Interviewer: The target is a bacterial mobilisation domain-containing protein from Campylobacterales.
Target sequence: MNRTEYLKNYKHYHYERTRKIVTFPLLTEDFEALKIRADALDMKATKLAKEVVLNFIENSPNQFMTKEQWELVQSYIRISRGIANNINQIAYKANIGEFIDVNILISALKKYEDEFRLLIAKL
Starting binder: MVIFILKSLFKILDNLKEKLEKAAKKAGKKGNKKAEKATKEFLKKIEKMIDELEELMEKEEKK

The two are predicted to dock like this:
Amino acid sequence: MNRTEYLKNYKHYHYERTRKIVTFPLLTEDFEALKIRADALDMKATKLAKEVVLNFIENSPNQFMTKEQWELVQSYIRISRGIANNINQIAYKANIGEFIDVNILISALKKYEDEFRLLIAKL
Amino acid sequence: MVIFILKSLFKILDNLKEKLEKAAKKAGKKGNKKAEKATKEFLKKIEKMIDELEELMEKEEKK
Repeated sequence: MNRTEYLKNYKHYHYERTRKIVTFPLLTEDFEALKIRADALDMKATKLAKEVVLNFIENSPNQFMTKEQWELVQSYIRISRGIANNINQIAYKANIGEFIDVNILISALKKYEDEFRLLIAKL
Repeated sequence: MVIFILKSLFKILDNLKEKLEKAAKKAGKKGNKKAEKATKEFLKKIEKMIDELEELMEKEEKK
């Protein structure tokens, strides 16, 4: 095997081991919309779709939610569920006539408001 | 993308508002004025946060 043949075989082998193919169908309407945008940019639809996926992975600050923003939203959802559970417990205890610790509710509200302000500041 | 986040937060707060309204009504029916007062104060703060989200969503849609 000469040097040129070796390099060609190495590149082919390396390409197959370093790449995976993603395949998915699109509704005809969605494909046509993609192609219109790709044609406007003078590129193939597959190239545009690849760039959109890569931009999503890289969390483009101009188009997609950053990883940090996503994590903050998920944290806020978890805190909101805890507050909803506290509210349900208040309704339950009121229904059976038991004591309700208002200070716990007030503290939870302050934490919830603080987390809301933090998330909004990061947008 | 920011508008998606704001709409998601709005849905969370709106659901919480609904739960607070029900809790306040239930506490009032049972005569538990302390619980009713606390849930109504909480409700006012949630409503203020919803108003702020609506303003932010309006500003974001103008971009």
The structures and outcomes discussed here are all computed from modelled interfaces; none of them is measured by experiment. The first candidate carries Leu13Gln/Lys30Arg. Should it be considered a gain-of-binding variant?

Designer: Yes, it is predicted to gain binding, so it becomes the running best. Both residues are on the binder's first helix. Leu13 packs against the target's Tyr112 and Phe116; Gln13 keeps Phe116 and forms a hydrogen bond with the target's Tyr76. Position 30 rests on the target's Ala94 and Asn95 both before and after. A polar side chain may suit position 13 because tyrosine offers it a hydrogen-bonding partner. The two mutations arrive together, though, so neither can claim the gain.

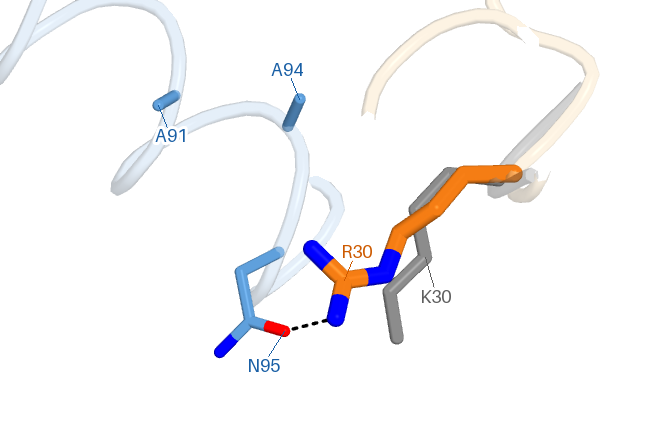
Close-up of Lys30Arg, with the old binder laid onto the new pose: old side chain gray, new one orange, and target residues Ala91, Ala94 and Asn95 blue. Here and below, any dashes link polar atoms that lie close in one sampled model; the discussion ignores those that don't recur across predictions.

Interviewer: Next is Leu53His, on the binder's second helix. What is the predicted outcome for complex formation with the target?

Designer: Complex formation is predicted to be disfavoured, and the running best stays. Leu53 packs against the target's Phe116, a greasy contact between two nonpolar side chains. With His53 the model no longer places this residue with confidence, so there are no new contacts to read. The likely problem is polarity: histidine is a poorer match than leucine for a phenylalanine surface.

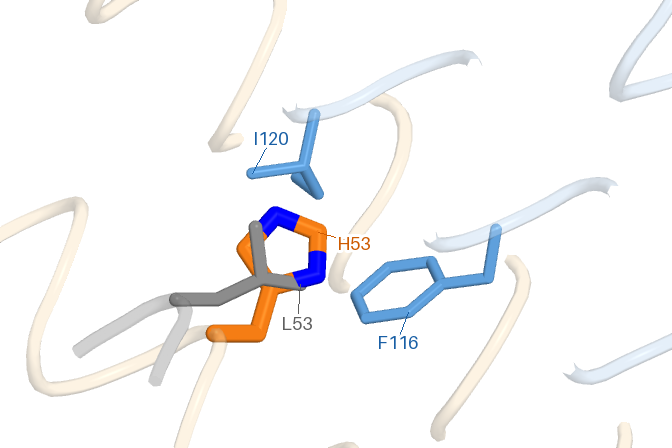
Close-up of Leu53His, with target residues Phe116 and Ile120.

Interviewer: Now Lys26Ala, on the first helix. Judge the variant: does binding to the target drop?

Designer: No, it is predicted to climb, and Ala26 is carried forward. Lys26 only grazes the target's Ala91 and Asn95. Ala26 also makes light contact, now with Ala91, Ala94 and Asn95. Elsewhere, the binder's Lys19 picks up packing on the target's Ile87 and Asn88 plus a hydrogen bond to Asn88, while a few contacts made by Ile5, Arg30 and Lys34 disappear. A small side chain may simply fit better here, where the long lysine gains little from its length.

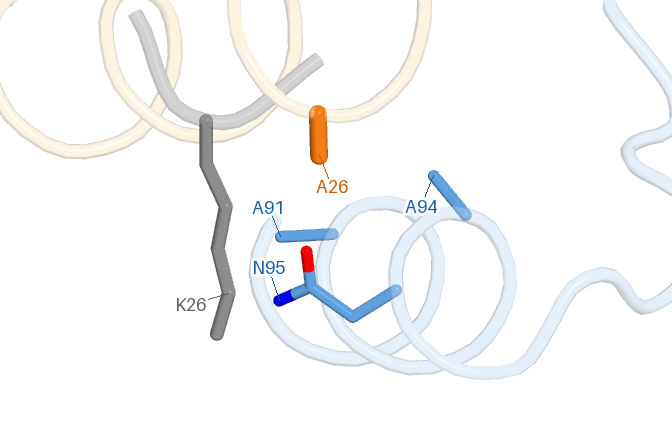
Close-up of Lys26Ala, with target residues Ala91, Ala94 and Asn95.

Interviewer: The next candidate pairs Leu6Val on the first helix with Met49Asn on the second. Should it be considered a gain-of-binding variant?

Designer: No, it is predicted to lose binding, so neither mutation is kept. Leu6 packs on the target's Leu123, and the shorter Val6 makes only slight contact there. Met49 packs on the target's Tyr112, Glu113 and Phe116. Asn49 holds on to Phe116 and gains hydrogen bonds to Glu113 and Arg117, but gives up the packing on Tyr112. The binder's Lys45 also loses its salt bridge with Glu113. The lost nonpolar packing may outweigh the new hydrogen bonds, but the pair can't tell us which mutation does the harm.

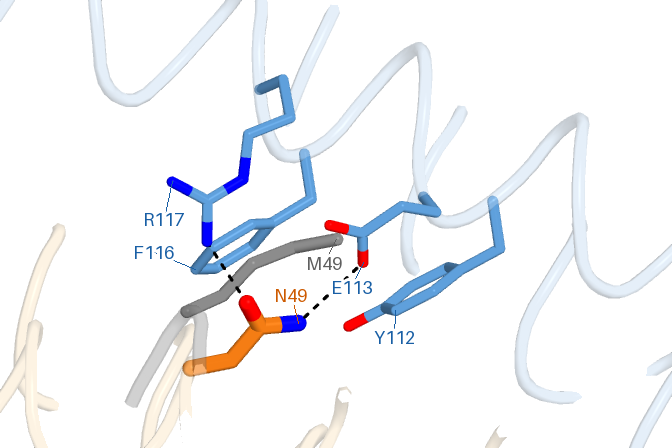
Close-up of Met49Asn, with target residues Tyr112, Glu113, Phe116 and Arg117.

Interviewer: Take Leu20Thr, back on the first helix. What is the predicted effect on complex formation?

Designer: It is predicted to leave complex formation about unaffected, and the running best keeps Leu20. That leucine packs on the target's Ile87, whereas Thr20 has only a weak contact with it. The binder's Lys19 also loses its contacts with Ile87 and Asn88. In partial exchange, the binder's Phe42 now reaches Ile87. That compensation may be why a smaller, more polar side chain costs so little, though the contacts don't settle it.

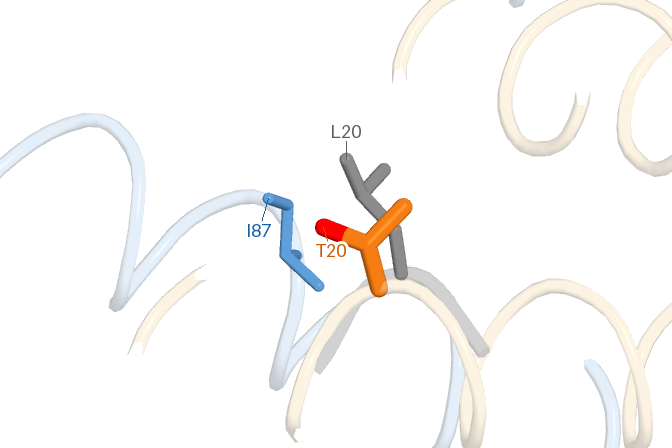
Close-up of Leu20Thr, with target residue Ile87.

Interviewer: Position 26 comes up again, this time as Ala26Tyr. Does binding to the target drop?

Designer: Yes, it is predicted to drop, so Ala26 stays. Tyr26 packs on the target's Ala91, but the light contacts with Ala94 and Asn95 go. The neighbouring Lys19 on the binder also loses its packing on Ile87 and Asn88 and its hydrogen bond to Asn88. Size is the plausible reason: a bulky aromatic ring seems harder to accommodate at this spot than alanine's single methyl group.

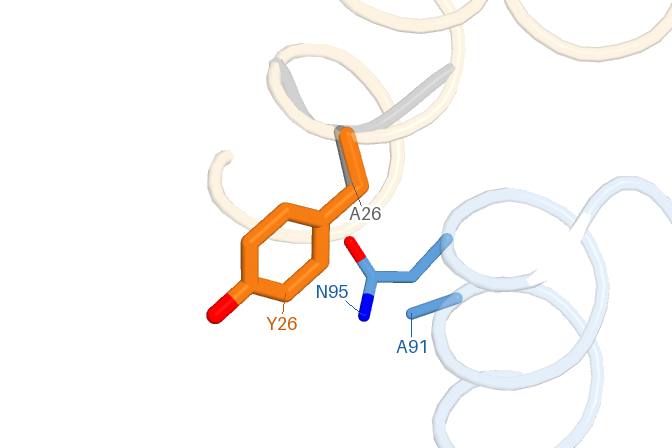
Close-up of Ala26Tyr, with the old binder laid onto the new pose and target residues Ala91 and Asn95.

Interviewer: What about Leu20His/Ala26Ile, which changes both of those first-helix positions? Is it a gain-of-binding variant?

Designer: No, the prediction is a loss of binding, and the running best is unchanged. His20 still packs on the target's Ile87, as Leu20 does. Ile26 packs more firmly than Ala26 on the target's Ala91, Ala94 and Asn95, and the binder's Arg30 gains a hydrogen bond to Asn95. Against that, Lys19 loses its contacts with Asn88, and the binder's Ala35 loses Ile100. More contact at position 26 therefore doesn't bring a better prediction. Extra bulk there may be part of the trouble, but the histidine could be responsible too.

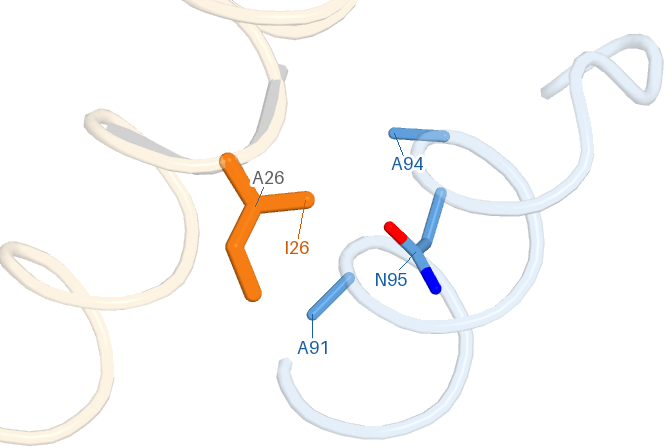
Close-up of Ala26Ile, with the old binder laid onto the new pose and target residues Ala91, Ala94 and Asn95.

Interviewer: On the second helix, consider Phe42Leu. How does it affect predicted complex formation?

Designer: Complex formation is predicted to be disfavoured, so Phe42 remains. The phenylalanine packs on four target residues: Ile83, Ala108, Leu109 and Tyr112. Leu42 keeps Leu109 and turns to Leu105 and Ile106 instead, losing the other three. The binder's Gln13 also loses its packing on Phe116. Both side chains are nonpolar, so size is the likelier issue: leucine probably can't fill the space that the larger aromatic ring does.

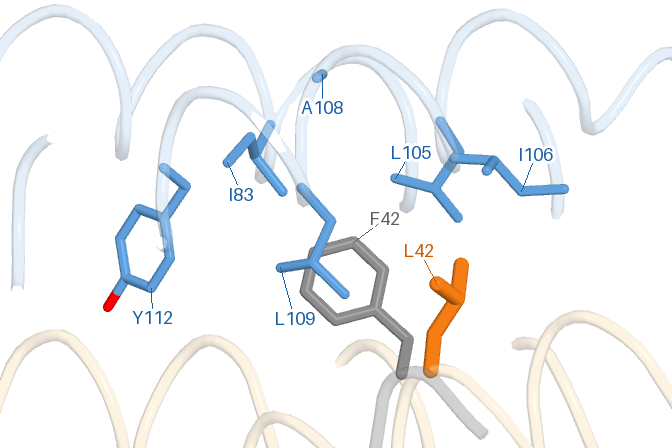
Close-up of Phe42Leu, with target residues Ile83, Leu105, Ile106, Ala108, Leu109 and Tyr112.

Interviewer: Lys19 has appeared several times as a neighbour. Now it is mutated itself, as Lys19His. Does binding drop?

Designer: Yes, a drop is predicted, and the lysine is retained. From the first helix, Lys19 packs on the target's Ala84, Ile87 and Asn88 and hydrogen-bonds to Asn88. His19 keeps only the packing on Asn88. Some neighbours make new contacts, including Leu16 with Ile87, but the binder's Arg30 loses a hydrogen bond to the backbone of Ala94. Lysine's long, flexible chain may be what lets it cover several target residues and still reach a polar partner.

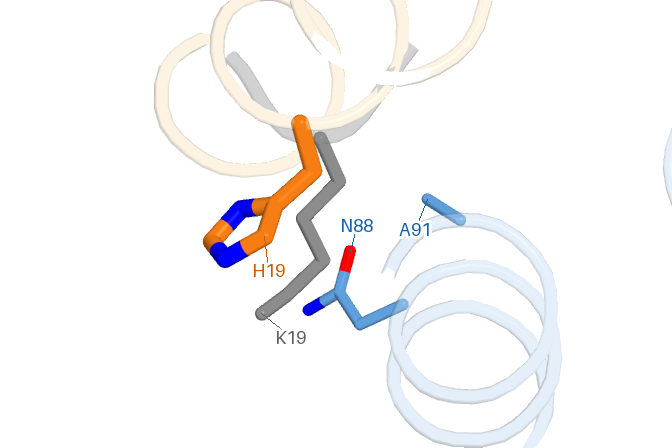
Close-up of Lys19His, with the old binder laid onto the new pose and target residues Asn88 and Ala91.

Interviewer: The next mutation is Leu16Asp, also on the first helix. Should it be considered a gain-of-binding variant?

Designer: No, it is predicted to lose binding, and by a large margin. The running best keeps Leu16, which packs on the target's Ala84 and Tyr112. With Asp16, the model gives no trustworthy placement for the residue, so its new surroundings can't be described. The inference is still simple: a negative charge is put where a nonpolar side chain was packing, with no sign of a partner to compensate.

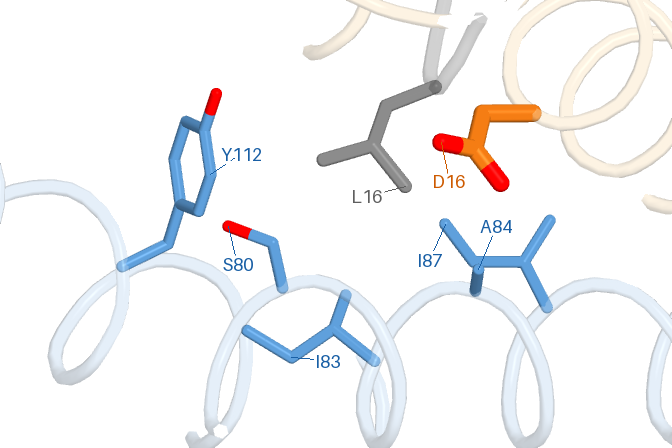
Close-up of Leu16Asp, with the variant laid onto the earlier design's pose and target residues Ser80, Ile83, Ala84, Ile87 and Tyr112.

Interviewer: At the very start of the binder, in a loop, there is Met1Ser. What is the predicted outcome for complex formation?

Designer: Complex formation is predicted to be favoured, and Ser1 joins the running best. Met1 packs on the target's Phe64. In the new model that packing gives way to a hydrogen bond between the backbones of Ser1 and Phe64, so the serine side chain isn't what makes the bond. The binder's Ile5 also gains packing on the target's Gln69. A smaller, more polar residue may let the chain end settle against the target's backbone.

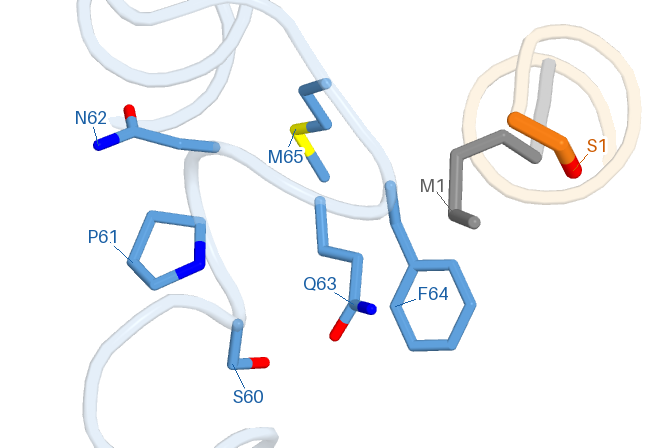
Close-up of Met1Ser, with target residues Ser60, Pro61, Asn62, Gln63, Phe64 and Met65.

Interviewer: Then the same position is tried as Ser1Ala. Does binding to the target drop?

Designer: Yes, it is predicted to drop, so the serine stays. Ala1 packs on the target's Phe64, but the backbone hydrogen bond is no longer there. Alanine is about as small as serine, so small size alone doesn't seem to be enough. Serine's polarity may help this chain end hold the arrangement that allows the bond, though the model doesn't show how.

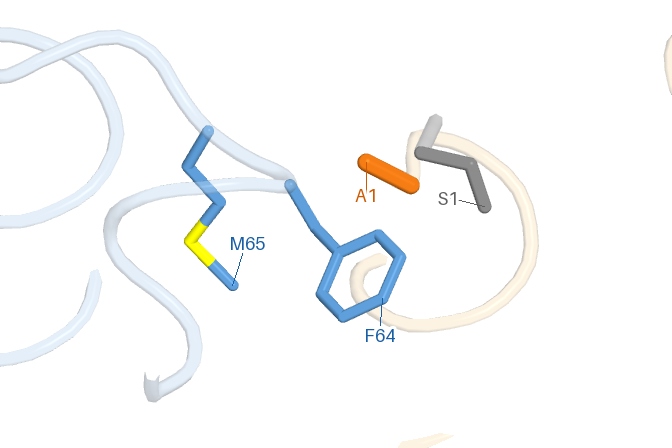
Close-up of Ser1Ala, with target residues Phe64 and Met65.

Interviewer: One residue along is Val2Leu, at the beginning of the first helix. Is it a gain-of-binding variant?

Designer: No, a large loss of binding is predicted, and Val2 stays. Both the valine and the leucine pack on the target's Leu123, so the direct contact looks much the same. The changes are in the neighbours: the binder's Ile5 loses Gln69, and its Leu6 loses Leu123. The longer leucine may crowd them, but these contacts don't fully explain so large an effect.

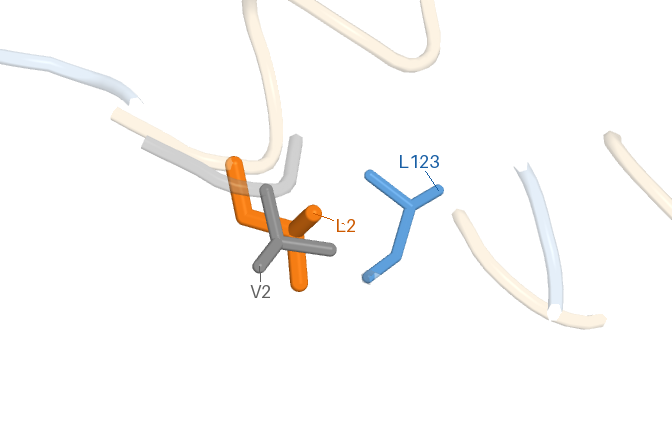
Close-up of Val2Leu, with target residue Leu123.

Interviewer: Leu9Ala trims a nonpolar residue on the first helix. What does the prediction say about complex formation?

Designer: Complex formation is predicted to be favoured, and Ala9 is carried forward. Leu9 packs on the target's Tyr76 and Leu119; Ala9 keeps only Tyr76. The binder's neighbouring isoleucines make up the difference, with Ile5 gaining Leu119 and Ile12 gaining Ile77. Removing bulk at position 9 may give them room to pack more closely.

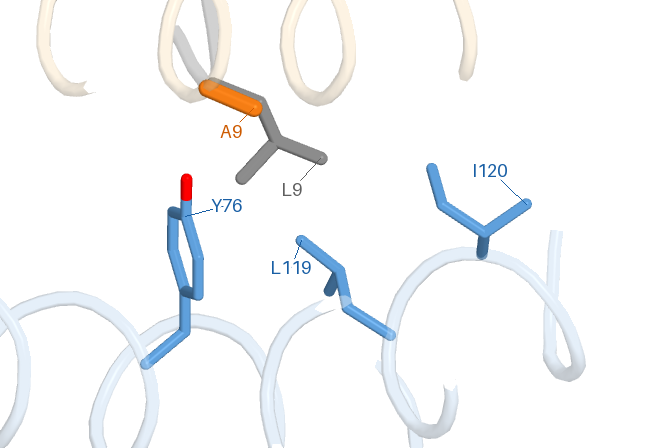
Close-up of Leu9Ala, with target residues Tyr76, Leu119 and Ile120.

Interviewer: Ile12 is then changed directly, as Ile12Arg. Does binding drop?

Designer: Yes, it is predicted to drop sharply, and the running best stands. On the first helix, Ile12 packs on the target's Tyr76 and Ile77. Arg12 still packs on Tyr76 but loses Ile77, and it sits near the target's Arg81. Two positive charges close together would be expected to repel, on top of the lost nonpolar contact.

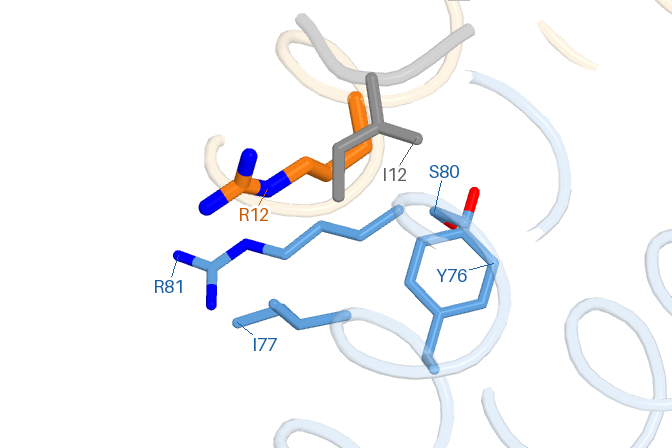
Close-up of Ile12Arg, with target residues Tyr76, Ile77, Ser80 and Arg81.

Interviewer: Arg30 is also revisited, as Arg30Phe. Should this be considered a gain-of-binding variant?

Designer: No, it is predicted to lose binding heavily, so Arg30 remains. The arginine's side chain hydrogen-bonds to the backbone of the target's Ala94 and Asn95. Phe30 packs on the same two residues, but it has no polar group with which to replace those bonds. That loss is the likely reason: touching the same residues is not the same as satisfying them.

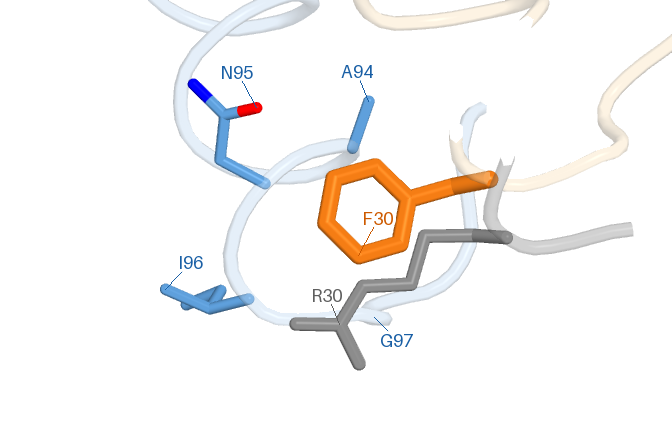
Close-up of Arg30Phe, with target residues Ala94, Asn95, Ile96 and Gly97.

Interviewer: Near the end of the second helix there is Leu56Lys. What is the predicted outcome for complex formation?

Designer: Complex formation is predicted to be strongly disfavoured, and Leu56 is kept. It packs on the target's Ile120, one nonpolar side chain against another. Lys56 has no reliably modelled position, so no replacement contact can be claimed. A positive charge is probably a poor substitute beside isoleucine.

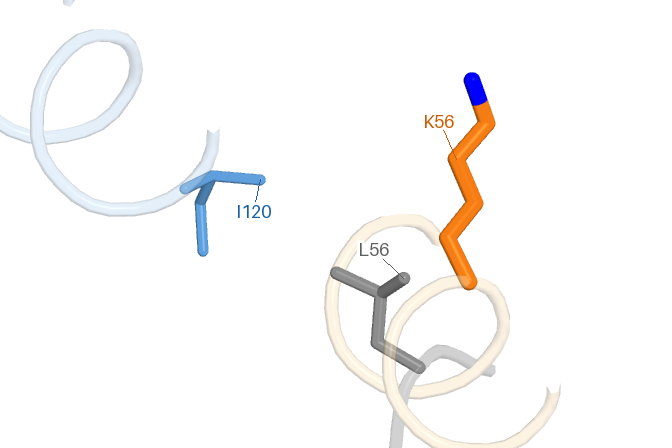
Close-up of Leu56Lys, with the variant laid onto the earlier design's pose and target residue Ile120.

Interviewer: Ile12Arg/Leu56Lys combines two mutations already seen alone. Judge the pair: does binding drop?

Designer: Yes, a large drop is predicted, and the running best is unchanged. Ile12 packs on the target's Tyr76 and Ile77, and Leu56 on its Ile120; neither replacement is placed confidently in the combined model. Each mutation is already predicted to be strongly harmful alone, and nothing suggests that one rescues the other. The shared inference is that charge is unwelcome at both nonpolar contacts.

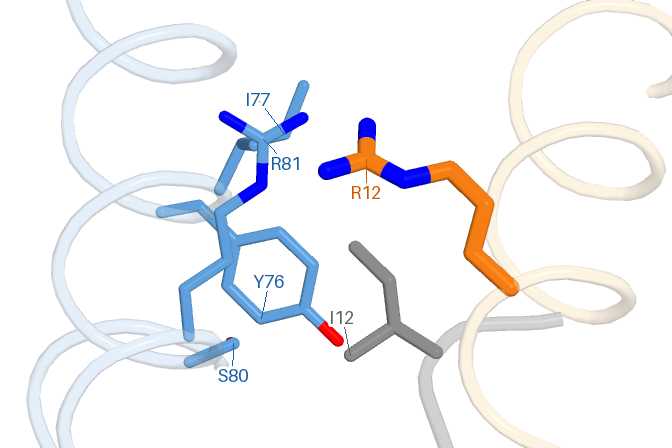
Close-up of Ile12Arg in the Ile12Arg/Leu56Lys variant, laid onto the earlier design's pose, with target residues Tyr76, Ile77, Ser80 and Arg81.

Interviewer: That is the last candidate. Which design stands as the overall best?

Designer: It is the starting binder with Met1Ser, Leu9Ala, Leu13Gln, Lys26Ala and Lys30Arg, and it is predicted to bind far better than the start.
Final binder: SVIFILKSAFKIQDNLKEKLEKAAKAAGKRGNKKAEKATKEFLKKIEKMIDELEELMEKEEKK

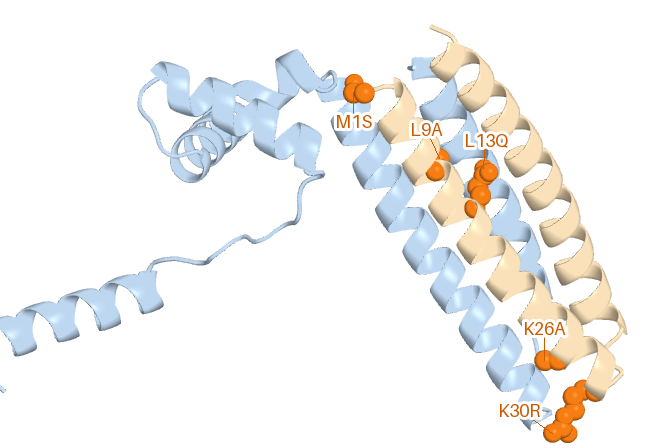
The whole final complex, target pale blue and binder pale orange, with the side chains that differ from the start shown as orange spheres.

Interviewer: So what does this target want from a binder?

Designer: The predictions favour a nonpolar core with polar contacts at chosen points. On the first helix, Ile12 and Leu16 should stay nonpolar, facing the target's Tyr76, Ile77, Ala84 and Tyr112. On the second, Phe42 needs its aromatic bulk, while Leu53 and Leu56 suit Phe116 and Ile120. Charge at 12, 16 or 56 is the clearest thing to avoid, and histidine at 53 also fares badly.

Bigger isn't always better. Valine is favoured over leucine at position 2, and alanine over leucine at 9. At 26, alanine is favoured over lysine and tyrosine; isoleucine also does poorly there, but only alongside Leu20His.

The polar positions are specific too. Lys19 is preferred to histidine beside Asn88, and Arg30 to phenylalanine at the backbone of Ala94 and Asn95. Ser1 is preferred to methionine or alanine near Phe64. Gln13 looks suitable beside the target's tyrosines, but it arrives with Lys30Arg, so its own share is unknown. Position 20 seems tolerant, at least of threonine. Leu6 and Met49 are best left alone, with the doubt that they are only ever changed together.